# Fitting a minibinder to a Bacillaceae DUF2521 protein

A tryptophan marks one end of the binding site on this target, a DUF2521 family protein from Bacillaceae. Beyond it lie a nonpolar patch, a strip of acidic residues and a cluster of aromatic rings. The binder is a 64-residue miniprotein with three helices. None of these designs has been made or assayed, so every structure and outcome here is computed.

Target sequence: MGIVISLEPHRIQKEWKEEKRLLQDLDVREVKATAEKVFTPVFHRFEFPYSFLEEACMDLALEAFLSGGKFSRYVENRALPFTFQLQAGAAAGGIAEELYEFMQCWVEDDPGCYYKEMKEAVDSFIMYWWKRGLETGVRKQSTDFRKR

Starting binder: MSKEEEKMKIEFLHFLRRTGMSQVKSDEWKEIGKTGSSDIEREKLKNEVIKKLYDIFLEYLKSQ

In silico complex, binder last:
Amino acid sequence: MGIVISLEPHRIQKEWKEEKRLLQDLDVREVKATAEKVFTPVFHRFEFPYSFLEEACMDLALEAFLSGGKFSRYVENRALPFTFQLQAGAAAGGIAEELYEFMQCWVEDDPGCYYKEMKEAVDSFIMYWWKRGLETGVRKQSTDFRKR
Amino acid sequence: MSKEEEKMKIEFLHFLRRTGMSQVKSDEWKEIGKTGSSDIEREKLKNEVIKKLYDIFLEYLKSQ
Repeated sequence: MGIVISLEPHRIQKEWKEEKRLLQDLDVREVKATAEKVFTPVFHRFEFPYSFLEEACMDLALEAFLSGGKFSRYVENRALPFTFQLQAGAAAGGIAEELYEFMQCWVEDDPGCYYKEMKEAVDSFIMYWWKRGLETGVRKQSTDFRKR
Repeated sequence: MSKEEEKMKIEFLHFLRRTGMSQVKSDEWKEIGKTGSSDIEREKLKNEVIKKLYDIFLEYLKSQ
């Protein structure tokens, strides 16, 4: 199976480079530990192959971290201005929806209680990593100013 | 897992997400979860999918 990598060369290459720089501060072990802490209470009731959960959590934590980092350029006085808050909420919400939809395919016929607890855990996990990305992005901007 | 393996895992996940090969949206991945008859069988099939994608990633790295 071949890869179709048809990208706008210079702009996309710079964007990937910026993302790779941000990802230097993403710790896979911490993502796994956070996922275990957040999701173990939700999944004790059914047989969930935890290694599949781990992979999905790492995938979406990476996306959340990058998404939060992108918004760091708009932070003023330690907060996002309200003009960007709707966009930020939509971005984080979309990533959470992706993870939630993935986890739903493992729940066979018990949507009630699992939906609420699962949704809450997913939202908490994604928001945590989104905020970590935002904070990291802000920190790297400050560090760059202090290089003289 | 070594720190170099962790960094490579992150680069792999980044590559998959940006090239549209994310596991979260994979029909093959979802099928393994729904139809696996045991944890051992599911893990074997999962590892086969990951290996295929990792080989694609390694070919990408060679071309850089």

At the start, binder helix 1 runs from target R29, past L23, L26 and V28, to that tryptophan, W16. Its R17 and R18 pair with target acids, while helices 2 and 3 gather around target F52. Each round alters the incumbent, the best design so far, and changes are numbered along the binder.

## Round 1: K9R+F15Y

From what the model says, K9R+F15Y likely enhances binding. Binder R9 keeps the lysine's salt bridge to target E55 and its contact with M58, though it comes near the like charge of target K32. Binder Y15 settles against target W16, where the phenylalanine had no steady partner. That aromatic contact may explain the gain, but the two changes are not tested apart. Both carry forward.

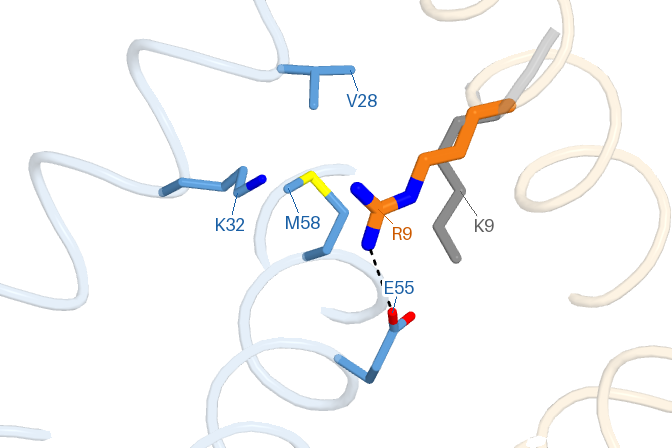
K9R beside target V28, K32, E55 and M58, with the old side chain gray, the new one orange and target residues blue. These views use one predicted model apiece and draw its polar contacts as dashes; the description keeps to bonds found in a majority of the models.

## Round 2: I10F+Y15A

Against the target, the I10F+Y15A variant is predicted to perform far worse than the incumbent. Binder I10 sits against target L23, L26 and V28. Phenylalanine leaves L23 and extends to V31, M58 and L62, while A15 gives up target W16. The larger ring may unseat helix 1, since binder E6 and H14 also lose packing, but the alanine could share the blame.

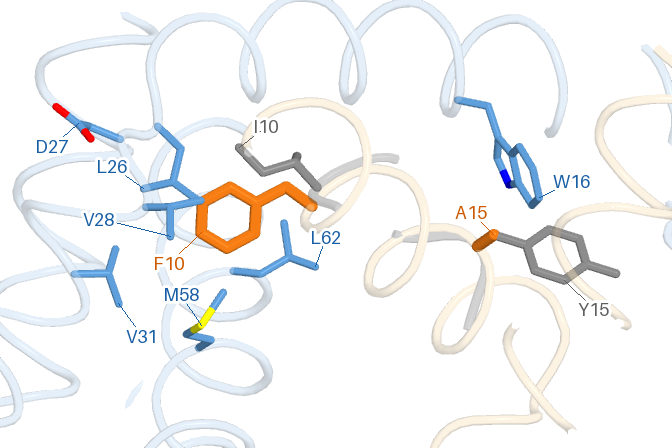
I10F+Y15A with target W16, L23's neighbors L26 and V28, and V31, M58 and L62.

## Round 3: W29R+R42N

The W29R+R42N form is modelled to bind much more weakly than the incumbent. Binder W29 lies across target F52, E55 and F102. Arginine there gains a salt bridge to E55 and a backbone hydrogen bond to W106, but leaves F52, as does binder I32. Binder N42 still meets F52 but drops the arginine's hydrogen bond to the target E47 backbone. New polar bonds seem a poor trade for covering this ring.

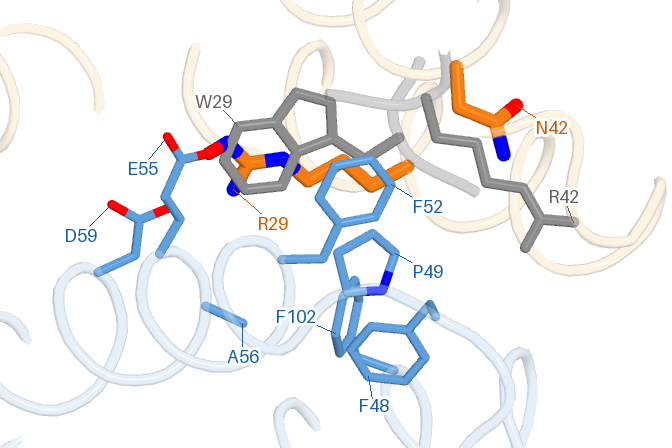
W29R+R42N among target F48, P49, F52, E55 and F102.

## Round 4: L13M+E43D

The binder bearing L13M+E43D is expected to underperform the incumbent. Methionine retains the leucine's contact with target M58 and adds L62. Binder D43, one carbon shorter than glutamate, loses the hydrogen bond to target S51 and the contact with P49. Lost reach is a plausible cause, although binder R9 also comes away from M58.

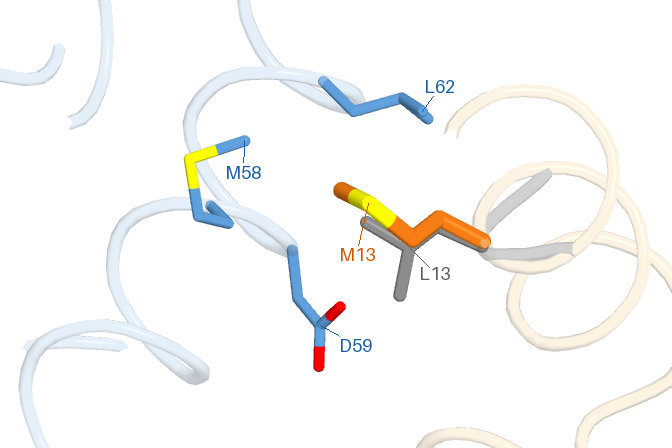
L13M next to target M58, D59 and L62.

## Round 5: L13K+Q64L

The L13K+Q64L variant is set against the incumbent, and its computed binding is far inferior. Binder K13 stays against target M58 and forms salt bridges with E55 and D59. Meanwhile binder R17 loses its bridge to target E98, and R18 its bridge to E63. The added charge may disturb existing pairs and be costly to bury. Position 64 goes from grazing target Q13 to having no steady partner.

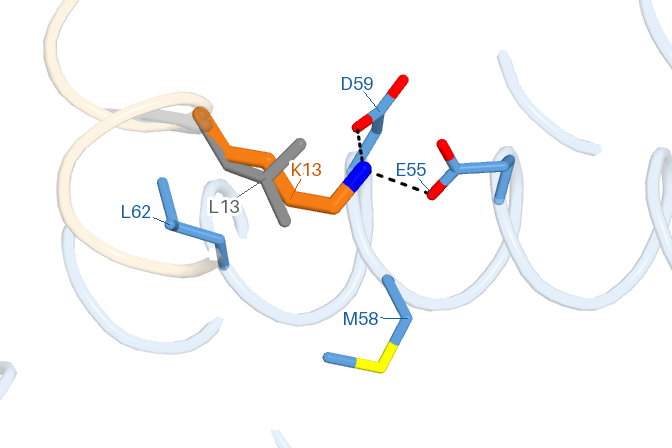
L13K with target E55, M58, D59 and L62.

## Round 6: R9Y+G33K

According to the model, R9Y+G33K likely strengthens binding. Binder Y9 rests on target V28 and M58, giving up the E55 salt bridge but removing the like charge near target K32. Binder K46 now pairs with E55. Where glycine only brushed target W106, binder K33 lies along C105 and W106 and hydrogen bonds to the C105 backbone. Either change could supply the gain, and both join Y15 in the new incumbent.

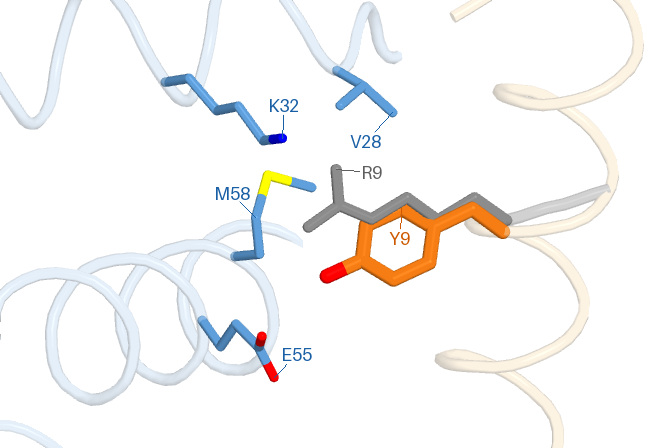
R9Y near target V28, K32, E55 and M58.

## Round 7: R18K+S26G

In the predictions, the R18K+S26G variant performs worse than the incumbent. Binder R18 leans on target W16 and bridges both E19 and E63. Lysine keeps W16 and E19 but misses E63, perhaps because its single amine cannot span the acids as arginine's broad head does. Glycine at 26 removes a faint contact with target F102 and may also loosen helix 2.

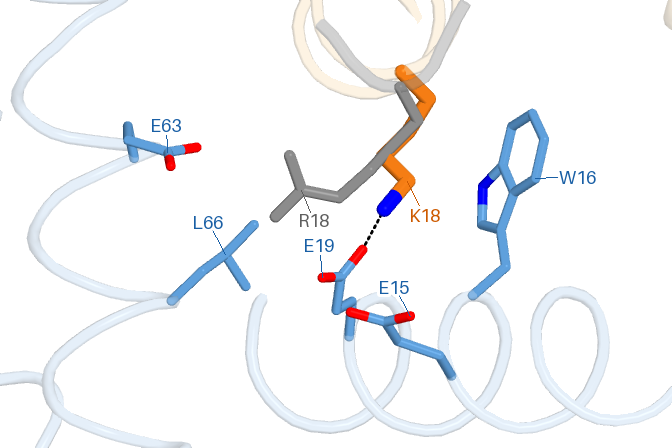
R18K beside target W16, E19 and E63.

## Round 8: H14Q+K46N

Against the target, the H14Q+K46N form is computed to perform far worse than the incumbent. Binder Q14 preserves the histidine's hydrogen bond to target E19 and contact with L23, but loses W16 and K20. Binder N46 holds only target F52, shedding the lysine's bonds to S51 and E55. Two well-connected side chains are replaced together, so the cost cannot be divided between them.

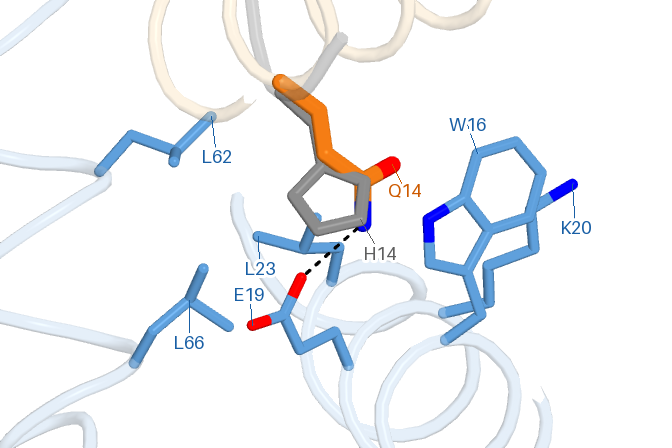
H14Q with target W16, E19, K20 and L23.

## Round 9: L13Y+R18V

The binder bearing L13Y+R18V is predicted to fall short of the incumbent. Binder Y13 adds a hydrogen bond to target E55 and stays on M58, while binder Y9 leaves M58, suggesting that the rings compete for room. Binder V18 still touches target W16 but cannot pair with E19 or E63. As with lysine at 18, the decline accompanies loss of the E63 bridge.

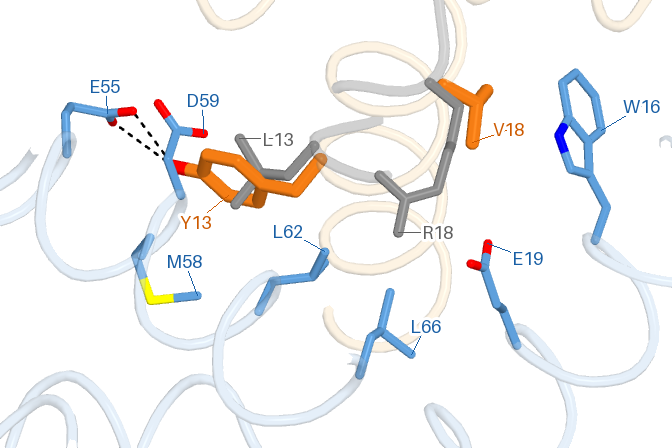
L13Y+R18V with target W16, E19, E55 and M58.

## Round 10: K33H+E43R

Set against the incumbent, the K33H+E43R variant has inferior modelled binding. Binder H33 keeps target W106 but loses C105, backbone hydrogen bond included. Binder R43 finds no steady partner, so the bond to target S51 goes too. Both replacements for E43 forfeit that bond, which suggests that glutamate's length and chemistry suit the spot.

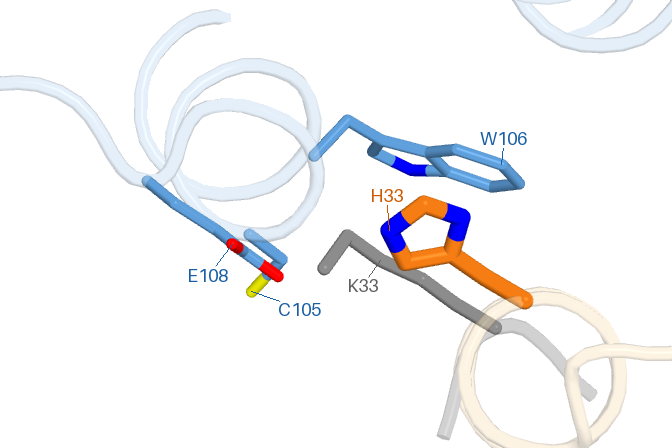
K33H next to target C105, W106 and E108.

## Round 11: W29L+D39P

From what the model says, W29L+D39P likely has little effect on binding. Binder L29 meets target F52, E55 and F102, just as tryptophan does, and neither residue at 39 has a steady contact. Read alongside W29R, this suggests that position 29 needs a nonpolar side chain that reaches F52, with no need for a ring. The incumbent stays.

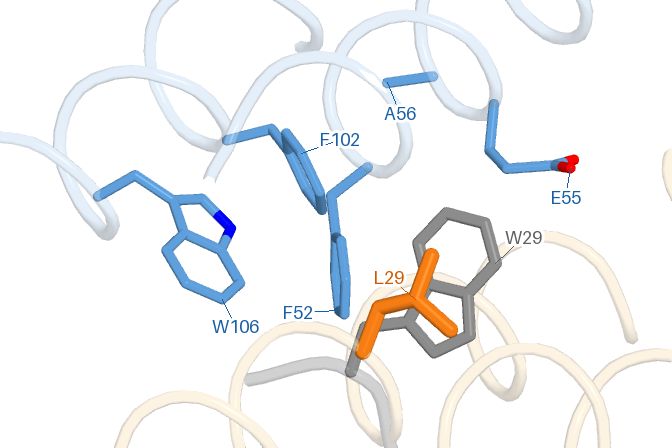
W29L among target F52, E55, F102 and W106.

## Round 12: R17I+R42E

The R17I+R42E variant is expected to perform worse than the incumbent. Binder I17 touches target L62 and E63 but forfeits the arginine's salt bridges to E63 and E98, and binder R18 loses E63 as well. A nonpolar residue probably leaves these acids poorly compensated. Binder E42 remains against target F52, though its reversed charge may also matter on this acidic surface.

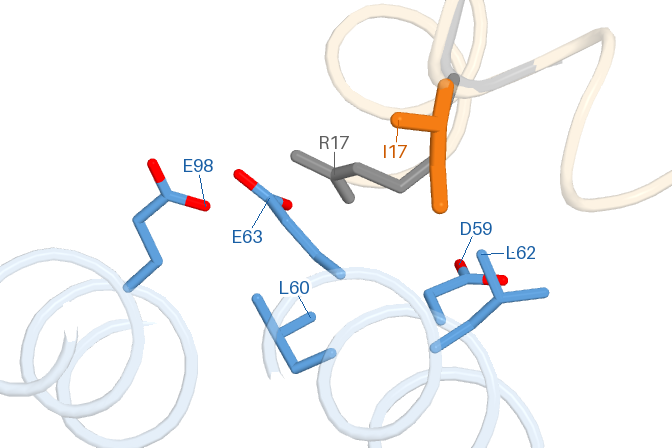
R17I with target L62, E63 and E98.

## Round 13: E6R+K33F

The E6R+K33F form is modelled to bind less well than the incumbent. Binder R6 keeps its place against target V28 and R29, but turns a salt bridge with R29 into a meeting of positive charges. Binder F33 covers target F48, C105 and W106, yet lacks the lysine's hydrogen bond. The extra aromatic contact apparently does not offset these losses.

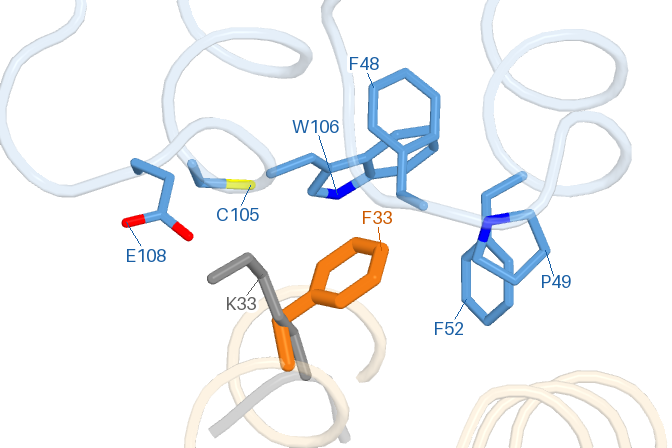
K33F beside target F48, C105 and W106.

## Round 14: E6Q+K33E

The binder bearing E6Q+K33E underperforms the incumbent in the model. Binder Q6 hydrogen bonds to the target V28 backbone and relieves the like charge near D27, but loses R29. Binder E33 retains only target W106. Every replacement for K33 drops the C105 backbone bond and accompanies a decline, though each comes with a second change.

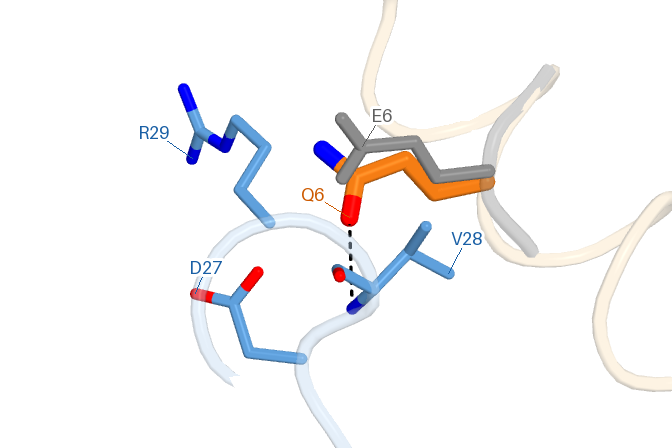
E6Q near target D27, V28 and R29.

## Round 15: L13Q+H14N

The L13Q+H14N variant is compared with the incumbent, and its predicted binding is inferior. Binder Q13 leaves target M58 and only skims D59 and L62. Binder N14 keeps target L23 alone, and R17 trades its bridges with E63 and E98 for one with E19. Neither amide tried at 14 reaches W16 or K20, so histidine's flat ring may be what fits there.

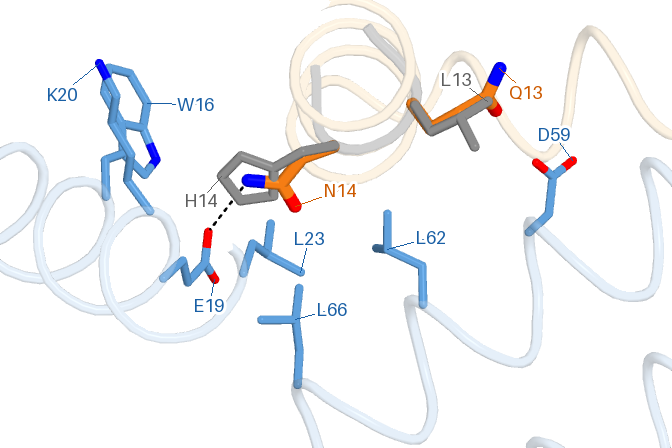
L13Q+H14N with target W16, E19, K20, L23, D59 and L62.

## Round 16: I10V+L13T

By the model's account, I10V+L13T likely leaves binding about the same. Binder V10 keeps target L23 but withdraws from L26, V28 and L62. Binder T13 shifts from target M58 to D59 and L62, and K33 gains a salt bridge to target D109. The contacts do not clearly explain why the lost packing costs so little. Smaller residues seem tolerated here, but neither is carried forward.

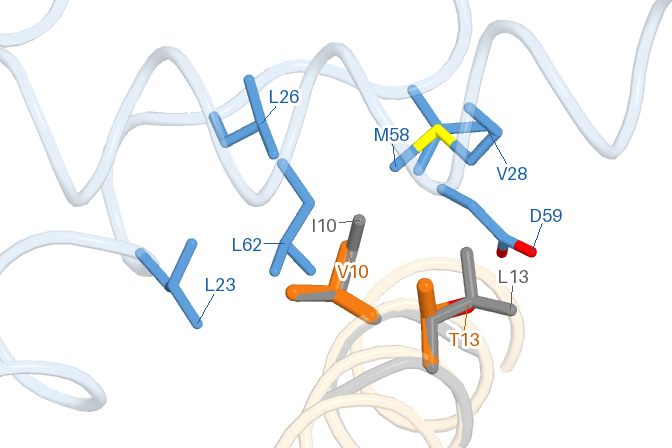
I10V+L13T among target L23, L26, V28, M58, D59 and L62.

## Round 17: R42K+I50A

Against the target, the R42K+I50A variant is predicted to perform on a par with the incumbent. Binder K42 keeps target F52 and adds P49, while A50 gives up only a glancing contact with target E55. Binder K46 still touches target S51, without the hydrogen bond. Lysine preserves the positive charge that asparagine and glutamate remove at 42, which may be why it is tolerated. The incumbent stands.

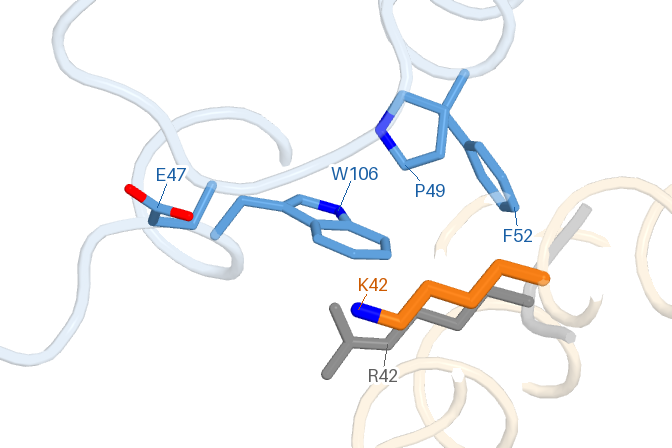
R42K next to target E47, P49, F52 and W106.

## The final design

The best design is the incumbent from round 6, which differs from the start by K9Y+F15Y+G33K. It is predicted to bind better than the starting binder, and its modelled interface is confident. Binder Y15 has no steady contact with target W16 in this final structure, so its contribution remains uncertain.

Final binder: MSKEEEKMYIEFLHYLRRTGMSQVKSDEWKEIKKTGSSDIEREKLKNEVIKKLYDIFLEYLKSQ

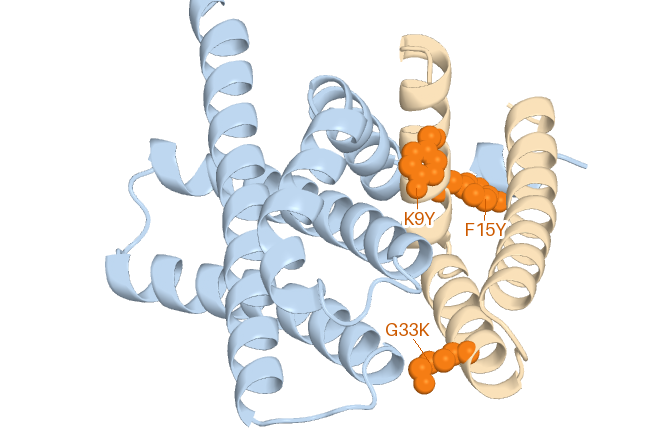
The whole final complex, with the target pale blue, the binder pale orange and the side chains that differ from the start as orange spheres.

## What this target wants

Because the changes come in pairs, preferences at single positions are inferences. Along helix 1, the predictions favor glutamate at binder 6 facing target R29, tyrosine at 9 over V28 and M58, and a modest aliphatic residue at 10 against L23. Leucine suits binder 13, and threonine is tolerated alongside valine at 10. Around target W16 and the acids E19, E63 and E98, they favor histidine at binder 14 and arginines at 17 and 18.

At the aromatic cluster, the predictions favor tryptophan or leucine at binder 29 to cover target F52 and F102, and lysine at 33 to reach the C105 backbone. Helix 3 does best with a positive residue at 42, glutamate at 43 for target S51, and lysine at 46 for E55.

The predictions argue against aromatic bulk at binder 10 or 13, positive charge at 6, 13 or 29, and replacements that break the arginine salt bridges. A new contact is no guarantee of better predicted binding, especially when established ones are lost along the way.